Interviewer: The target is a GrpB-like predicted nucleotidyltransferase (UPF0157 family) from the Terrabacteria group.

Target sequence: MIVPAEVVDYDPRWPSWFAELHARLTPYLVGIPHRIEHVGSTAVPGLAAKPIIDIDIVVPTADLVPAAIARLATAGYRHEGDQGIPGREAFALPPEPLHYHHLYVVVEGNKAWRDHILLRDHLRADAADRERYAKRKRELAHLLTTDRTAYVSGKGALVEELIAKSGGSPTAGGQGRTGA

Starting minibinder: LVKLFAKKFTKEQIEAMIATLKELHEAVLEMPIQLVGTGAAQLDPDESDDNLKEQKREAISNSIAFLREVLEEIEK

Predicted structure:
Amino acid sequence: MIVPAEVVDYDPRWPSWFAELHARLTPYLVGIPHRIEHVGSTAVPGLAAKPIIDIDIVVPTADLVPAAIARLATAGYRHEGDQGIPGREAFALPPEPLHYHHLYVVVEGNKAWRDHILLRDHLRADAADRERYAKRKRELAHLLTTDRTAYVSGKGALVEELIAKSGGSPTAGGQGRTGA
Amino acid sequence: LVKLFAKKFTKEQIEAMIATLKELHEAVLEMPIQLVGTGAAQLDPDESDDNLKEQKREAISNSIAFLREVLEEIEK
């Protein structure tokens, strides 16, 4: 029995689980400009994680969010609001998902979207920080059943550090980035 | 454990268990969402399963998935 609080070694099937979920979601979103992104720890090869596929449905503008919510409702997803993170709409899954997953609607350019992408991309690129994050999750895993506040807070500083690194990654000798 | 359940219970009993768990899964949706912490920890989407409502829904979904495996074993 899979318990969602258990951190496991990276499973090379996770990219294919995402691909299957992506294919299942796509027909419901026809006609709405969007991208479907694999985010979170299962999107990082080699990173130990809870076996939960995190999925962002990325729309280009906020006015498309209500349409995306309505379409996802026809697929059995119940909208649960932003869960305290502005600009990240969350959904309750139907009871028998193909693979257990988190589903979000985000707007490209918003902070929530940037933070998801920046965290993923940094951990994909930086093996040392990937190992640091995996180690921290394993050190704190016992708290998931005894003190969830301590588990969550114990990760927060590192998550913030990792996002900040990707946003200001110093490659000495900086290549010019145009503001245009 | 799948094979043990397949020997101990009939198809009809397993189907009734699944139907009851689906009703429970829906009923949990009426619970308020209680988030654990805010800020940087929530920036990793892995954290959305750290609220009580989500934990209950996940556990129910896993139980249904297990019972579906039992049905498949019975129907072999």

Designer: All structures and outcomes here are computed predictions, untested by experiment.

Interviewer: What does the swap N51P, in the binder's third helix, do?

Designer: It is predicted to impair binding. N51 has no stable contact with the target, and the proline variant cannot be placed with confidence, so contacts don't explain the result. The starting design remains the parent, the best so far, on which the next variant is built.

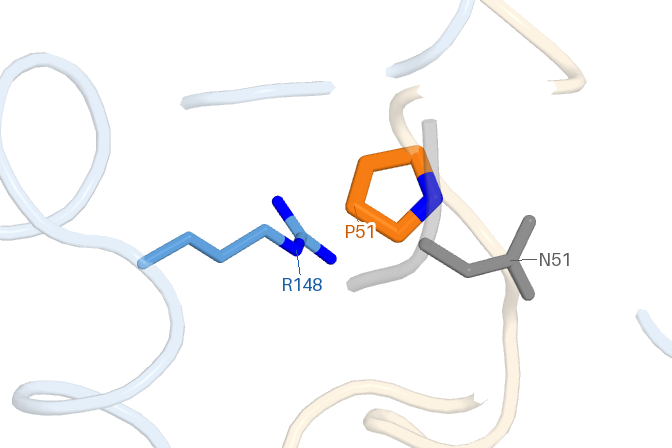
N51P near target R148, with the old side chain in gray, the new one in orange and the target in blue. Only one of the repeated predictions is pictured each time, with dashes for its possible hydrogen bonds; the text follows the consensus of the predictions, so the two can differ.

Interviewer: What about L29Q in helix 2, with A40L in the loop that follows?

Designer: The pair is computed to be strongly unfavorable. In the parent, L29 rests against target R78, and A40 against target G156 and E160. The variant has no reliable pose. Leucine may crowd a spot suited to alanine, or glutamine may weaken nonpolar packing, but I can't separate the two.

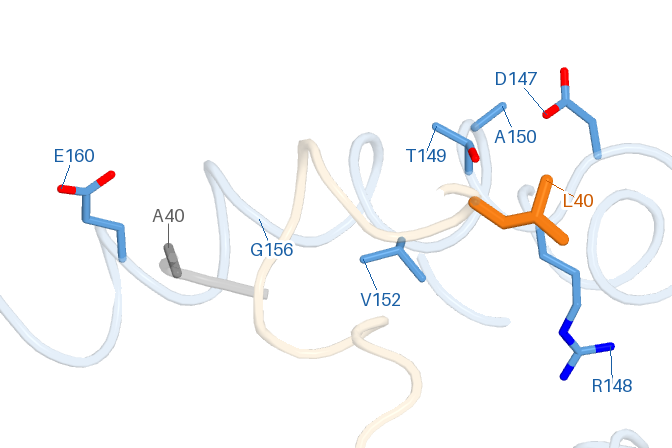
A40L, overlaid on the parent's pose, with target residues including V152, G156 and E160.

Interviewer: And K22H with V28A, both in helix 2?

Designer: Together they are predicted to impair binding severely. Binder K22 lies against target P95 and forms a salt bridge with E96, which a shorter, mostly neutral histidine would struggle to keep. V28 has no steady target partner and might support the binder's own fold. With the variant's placement uncertain, either swap could be responsible.

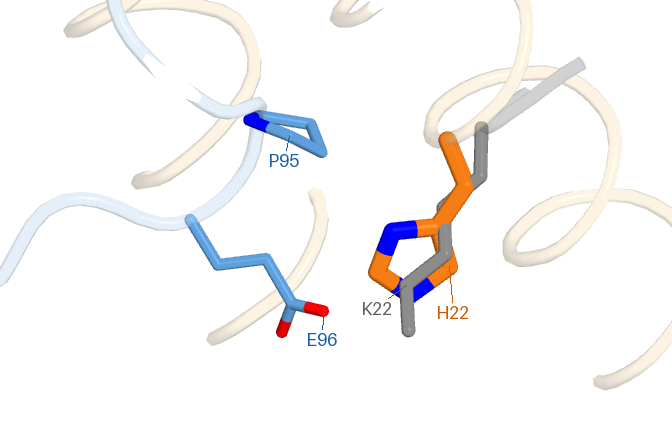
K22H, overlaid on the parent's pose, beside target P95 and E96.

Interviewer: How does the loop swap L35Q fare with N51P?

Designer: This variant is predicted to improve binding greatly, and it becomes the parent. L35 packs against target Q83, whereas Q35 only grazes Q83 and G84. P51 gains contact with target R148 and V152. Elsewhere, binder Q42 adds a hydrogen bond to the target's Q83 backbone and binder D46 a salt bridge to K155, while binder S48 loses its hydrogen bonds. Since N51P alone is unfavorable, the gain seems to need L35Q, either for itself or in partnership with proline.

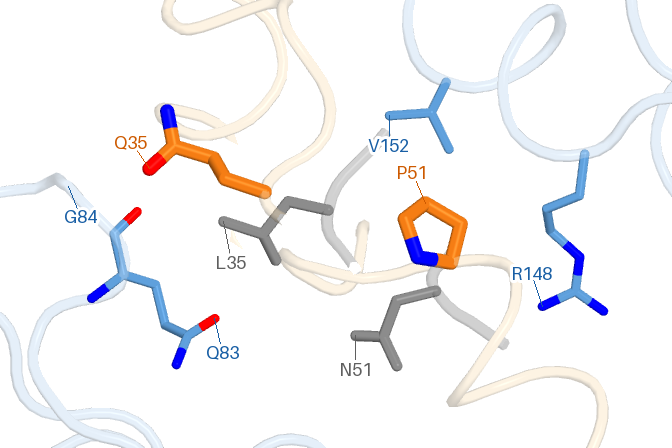
L35Q and N51P with target Q83, G84, R148 and V152.

Interviewer: What happens with H25W in helix 2?

Designer: On this parent, it is computed to be very unfavorable. Tryptophan keeps histidine's packing against target P94 and P95 and also reaches M1. However, binder K22 loses its contact with P95 and its salt bridge to E96, so the larger ring may be displacing a useful neighbor.

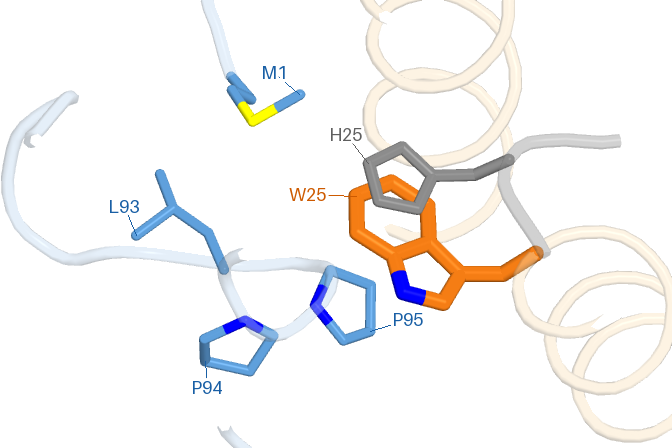
H25W with target M1, L93, P94 and P95.

Interviewer: How about E47Y in the loop and E58Y in helix 3?

Designer: They are predicted to impair binding. Binder E47 forms salt bridges with target K50 and K155, and binder E58 with target R148. The tyrosines offer only packing, Y47 against target V152 and Y58 against target A5 and Y100. Removing negative charge beside those basic residues is a plausible cost, though neither swap is tested separately.

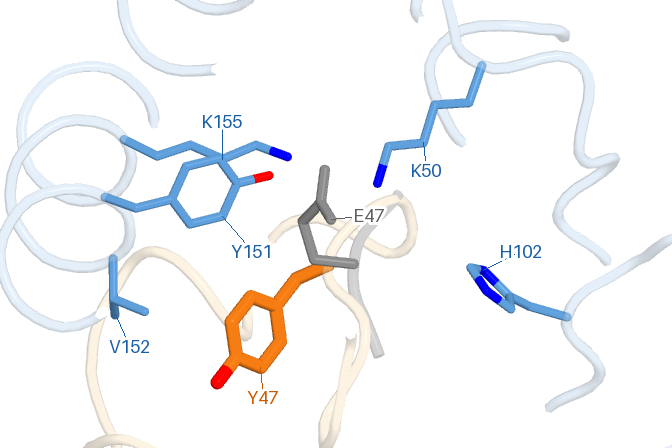
E47Y with target K50, H102, Y151, V152 and K155.

Interviewer: And R68Y, further along helix 3?

Designer: That swap is computed to be highly unfavorable. R68 pairs with the negative charge of target E96, which neutral tyrosine cannot match. Losing the salt bridge is a likely cause, but there is no dependable pose to confirm it.

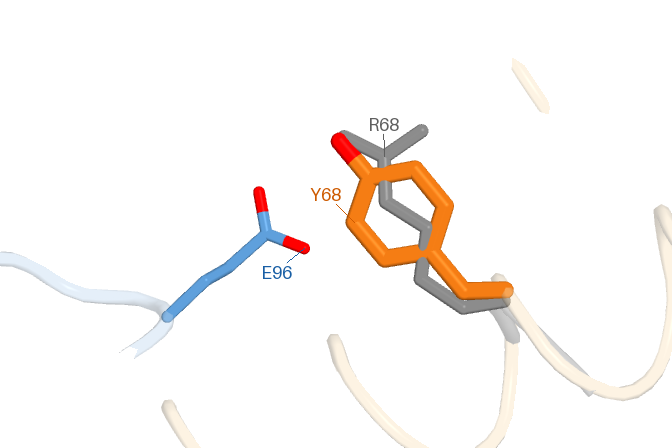
R68Y, overlaid on the parent's pose, near target E96.

Interviewer: What comes of L43M in the loop, combined with P51I?

Designer: The combination is predicted to impair binding sharply. L43 touches target I163, and methionine extends that to D115, V159 and E160. I51 keeps target R148 but loses V152, and binder Q42 and D46 lose hydrogen bonds involving the backbone. Wider packing apparently fails to make up for a disturbed loop, whichever swap disturbs it.

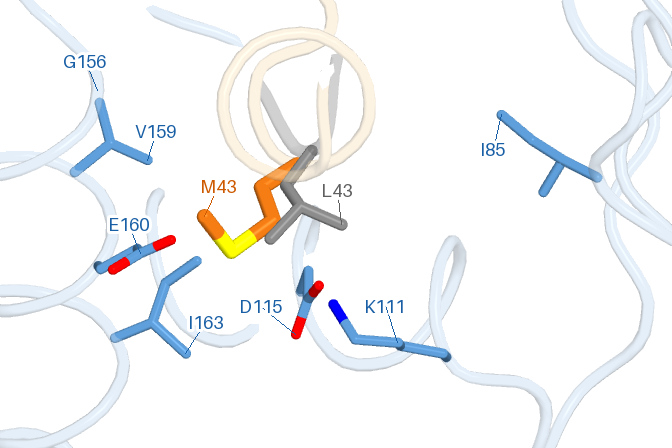
L43M with target residues including D115, V159, E160 and I163.

Interviewer: What does I64R do in helix 3?

Designer: It is computed to be strongly unfavorable. I64 leans against target E96, so arginine might look like a chance for a salt bridge, yet no trustworthy pose emerges. Binder K22 and R68 already pair with E96, and another positive charge may crowd or repel them.

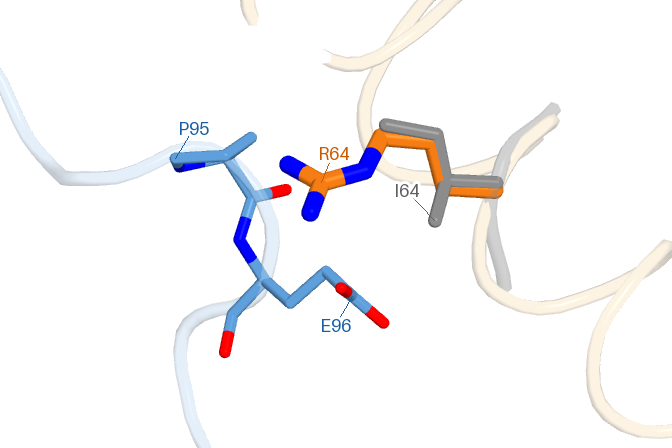
I64R, overlaid on the parent's pose, with target P95 and E96.

Interviewer: And its neighbor, A65P?

Designer: Proline there is predicted to impair binding. Both side chains touch target M1. Binder H25 gains a hydrogen bond to the target's L93 backbone and binder K53 a salt bridge to E80, while binder Q42 loses its backbone bond to target R88. Those changes give no clear explanation. Proline lacks a backbone amide hydrogen and may strain the helix.

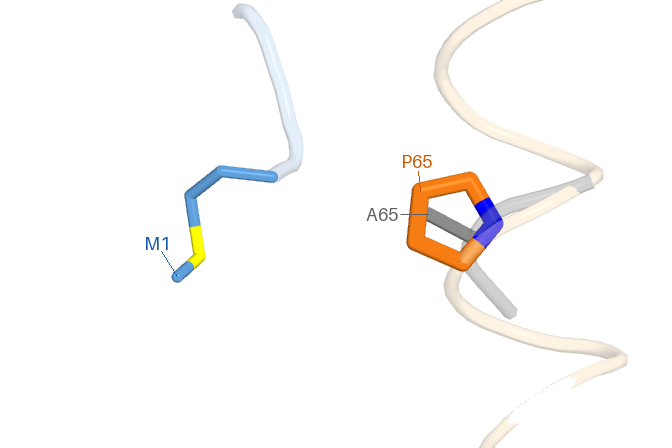
A65P beside target M1.

Interviewer: Back in the loop, how does P45N fare?

Designer: It is computed to be very unfavorable. P45 nestles among target V39, D54, Y104 and H116, with its backbone hydrogen-bonded to H102 and Y104. Asparagine gains a bond to target R88 but gives up V39, H116 and the bond to Y104. Binder D46 also loses its hold on the target's S41 backbone. Proline's ring probably both fills this pocket and shapes the loop.

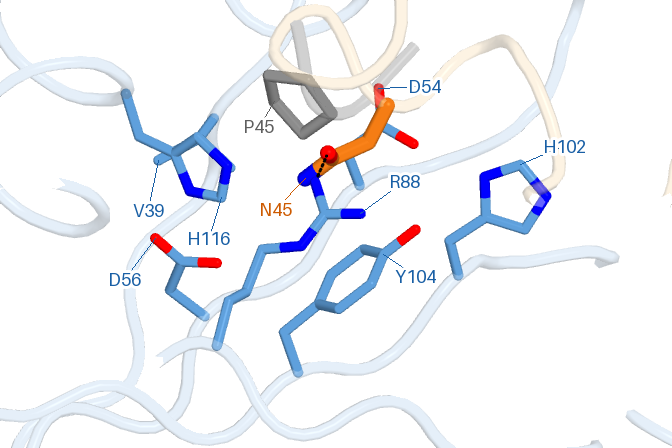
P45N with target residues including V39, D54, R88, H102, Y104 and H116.

Interviewer: What about S61V in helix 3?

Designer: Valine is predicted to improve binding, and it joins L35Q and N51P in the parent. Serine's hydrogen bond to the target's P95 backbone gives way to packing against P95, P97 and Y100, rings that should suit a small nonpolar group. The changes elsewhere match those seen with the unfavorable A65P, which suggests the local packing is what helps.

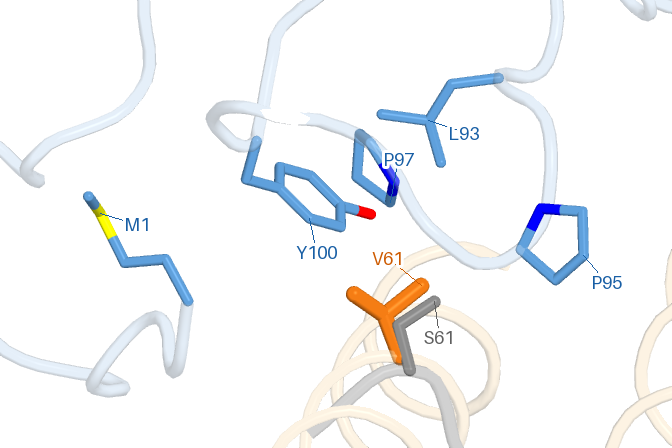
S61V with target M1, L93, P95, P97 and Y100.

Interviewer: What does H25W do on this parent?

Designer: Here it is computed to be favorable, and it is carried forward. Tryptophan trades histidine's hydrogen bond to the target's L93 backbone for packing against L93, while keeping P94 and P95. Binder K22 again loses P95 but now retains its salt bridge to E96, and binder G37 gains a backbone hydrogen bond with target S153. The two parents differ only by S61V, so valine may help seat the larger ring on the patch they share.

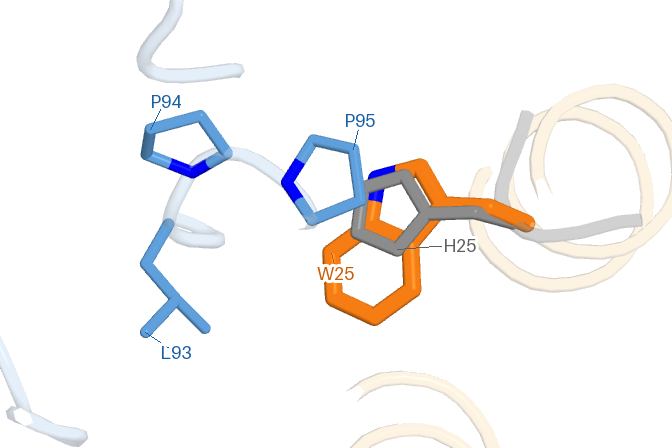
H25W with target L93, P94 and P95.

Interviewer: And the loop swaps L43F and D49P together?

Designer: They are predicted to impair binding. Phenylalanine adds target V159 and E160 to leucine's contact with I163. P49 still touches target Q83 but lacks aspartate's salt bridge to R88. Binder E30 also loses its bridge to target R78, and binder G37 its bond to S153. The lost polar contacts may outweigh the added packing, though neither swap can be singled out.

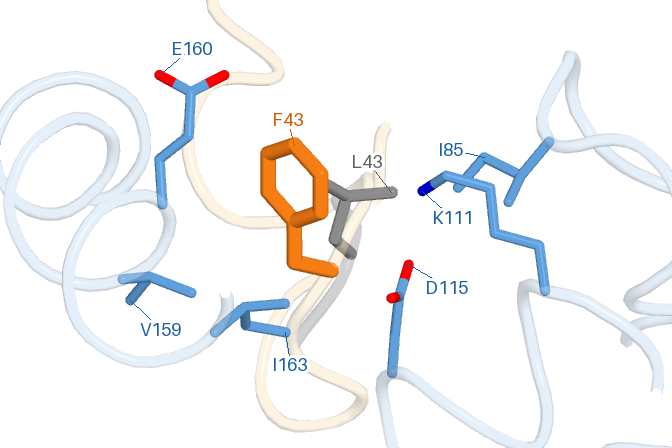
L43F with target residues including V159, E160 and I163.

Interviewer: How does P45E compare with the parent?

Designer: It is computed to be highly unfavorable. Glutamate keeps the backbone bond to target H102 but abandons proline's pocket, touching S41 and pairing with K137 instead. Binder D46 again loses its bond to the S41 backbone. A new salt bridge seems a poor substitute for the ring's fit.

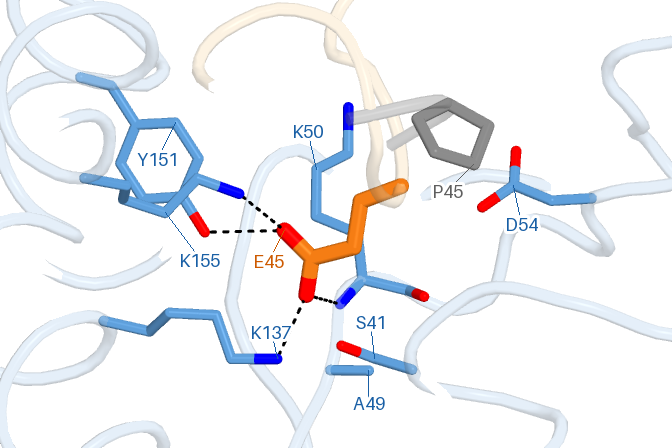
P45E, with the parent overlaid on the variant's pose, near target residues including S41, D54 and K137.

Interviewer: And P45Y?

Designer: Tyrosine is predicted to impair binding greatly. It keeps proline's packing partners, adds target G40 and D56, and hydrogen-bonds to D56 and H116. But its backbone bond to target Y104 is gone, and binder I33, G37 and A40 lose contacts with target E80, S153 and G156, respectively. As with asparagine and glutamate, I infer that the loop needs proline's compact, constrained shape.

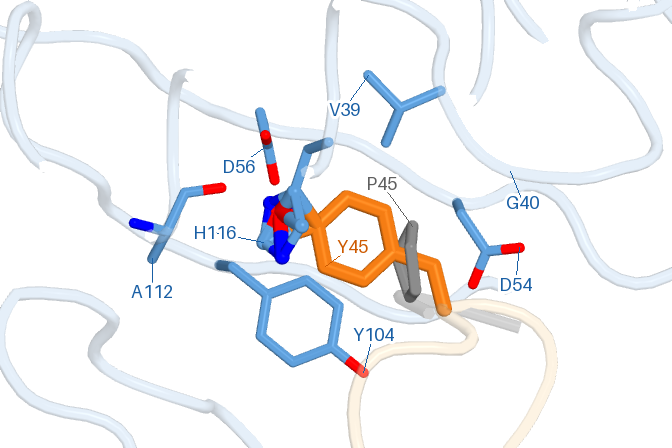
P45Y with target residues including V39, G40, D54, D56, Y104 and H116.

Interviewer: Which design ranks highest overall?

Designer: The one carrying H25W, L35Q, N51P and S61V. Together these swaps are predicted to improve binding greatly over the start, and the interface is modelled with confidence.

Final sequence: LVKLFAKKFTKEQIEAMIATLKELWEAVLEMPIQQVGTGAAQLDPDESDDPLKEQKREAIVNSIAFLREVLEEIEK

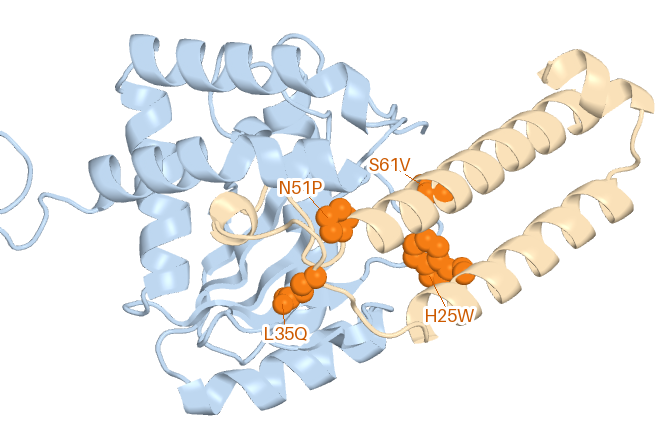
The final complex, with the target in pale blue, the binder in pale orange and the side chains that differ from the start as orange spheres.

Interviewer: What does this target want from a binder?

Designer: The predictions favor a loop anchored by proline at binder position 45, with acidic residues nearby. Binder D46, E47 and D49 face the target's basic K50, R88, K137 and K155, although none is tested alone. Glutamine at 35 and proline at 51 are favored as a pair.

On the helices, the predictions favor nonpolar cover for the target's proline-rich stretch from L93 to P97: valine at binder position 61, and tryptophan at 25 once that valine is present. Around target E96, they favor positive charges at binder positions 22 and 68, with nonpolar isoleucine at 64.

They argue against replacing P45, putting proline at 65, or trading salt-bridging residues for aromatic ones. Variants with bulkier groups at 40 or 43 also rank lower, though each carries a second swap. Extra contacts at one side chain are often computed to be a poor bargain when the rest of the loop loses its hydrogen bonds.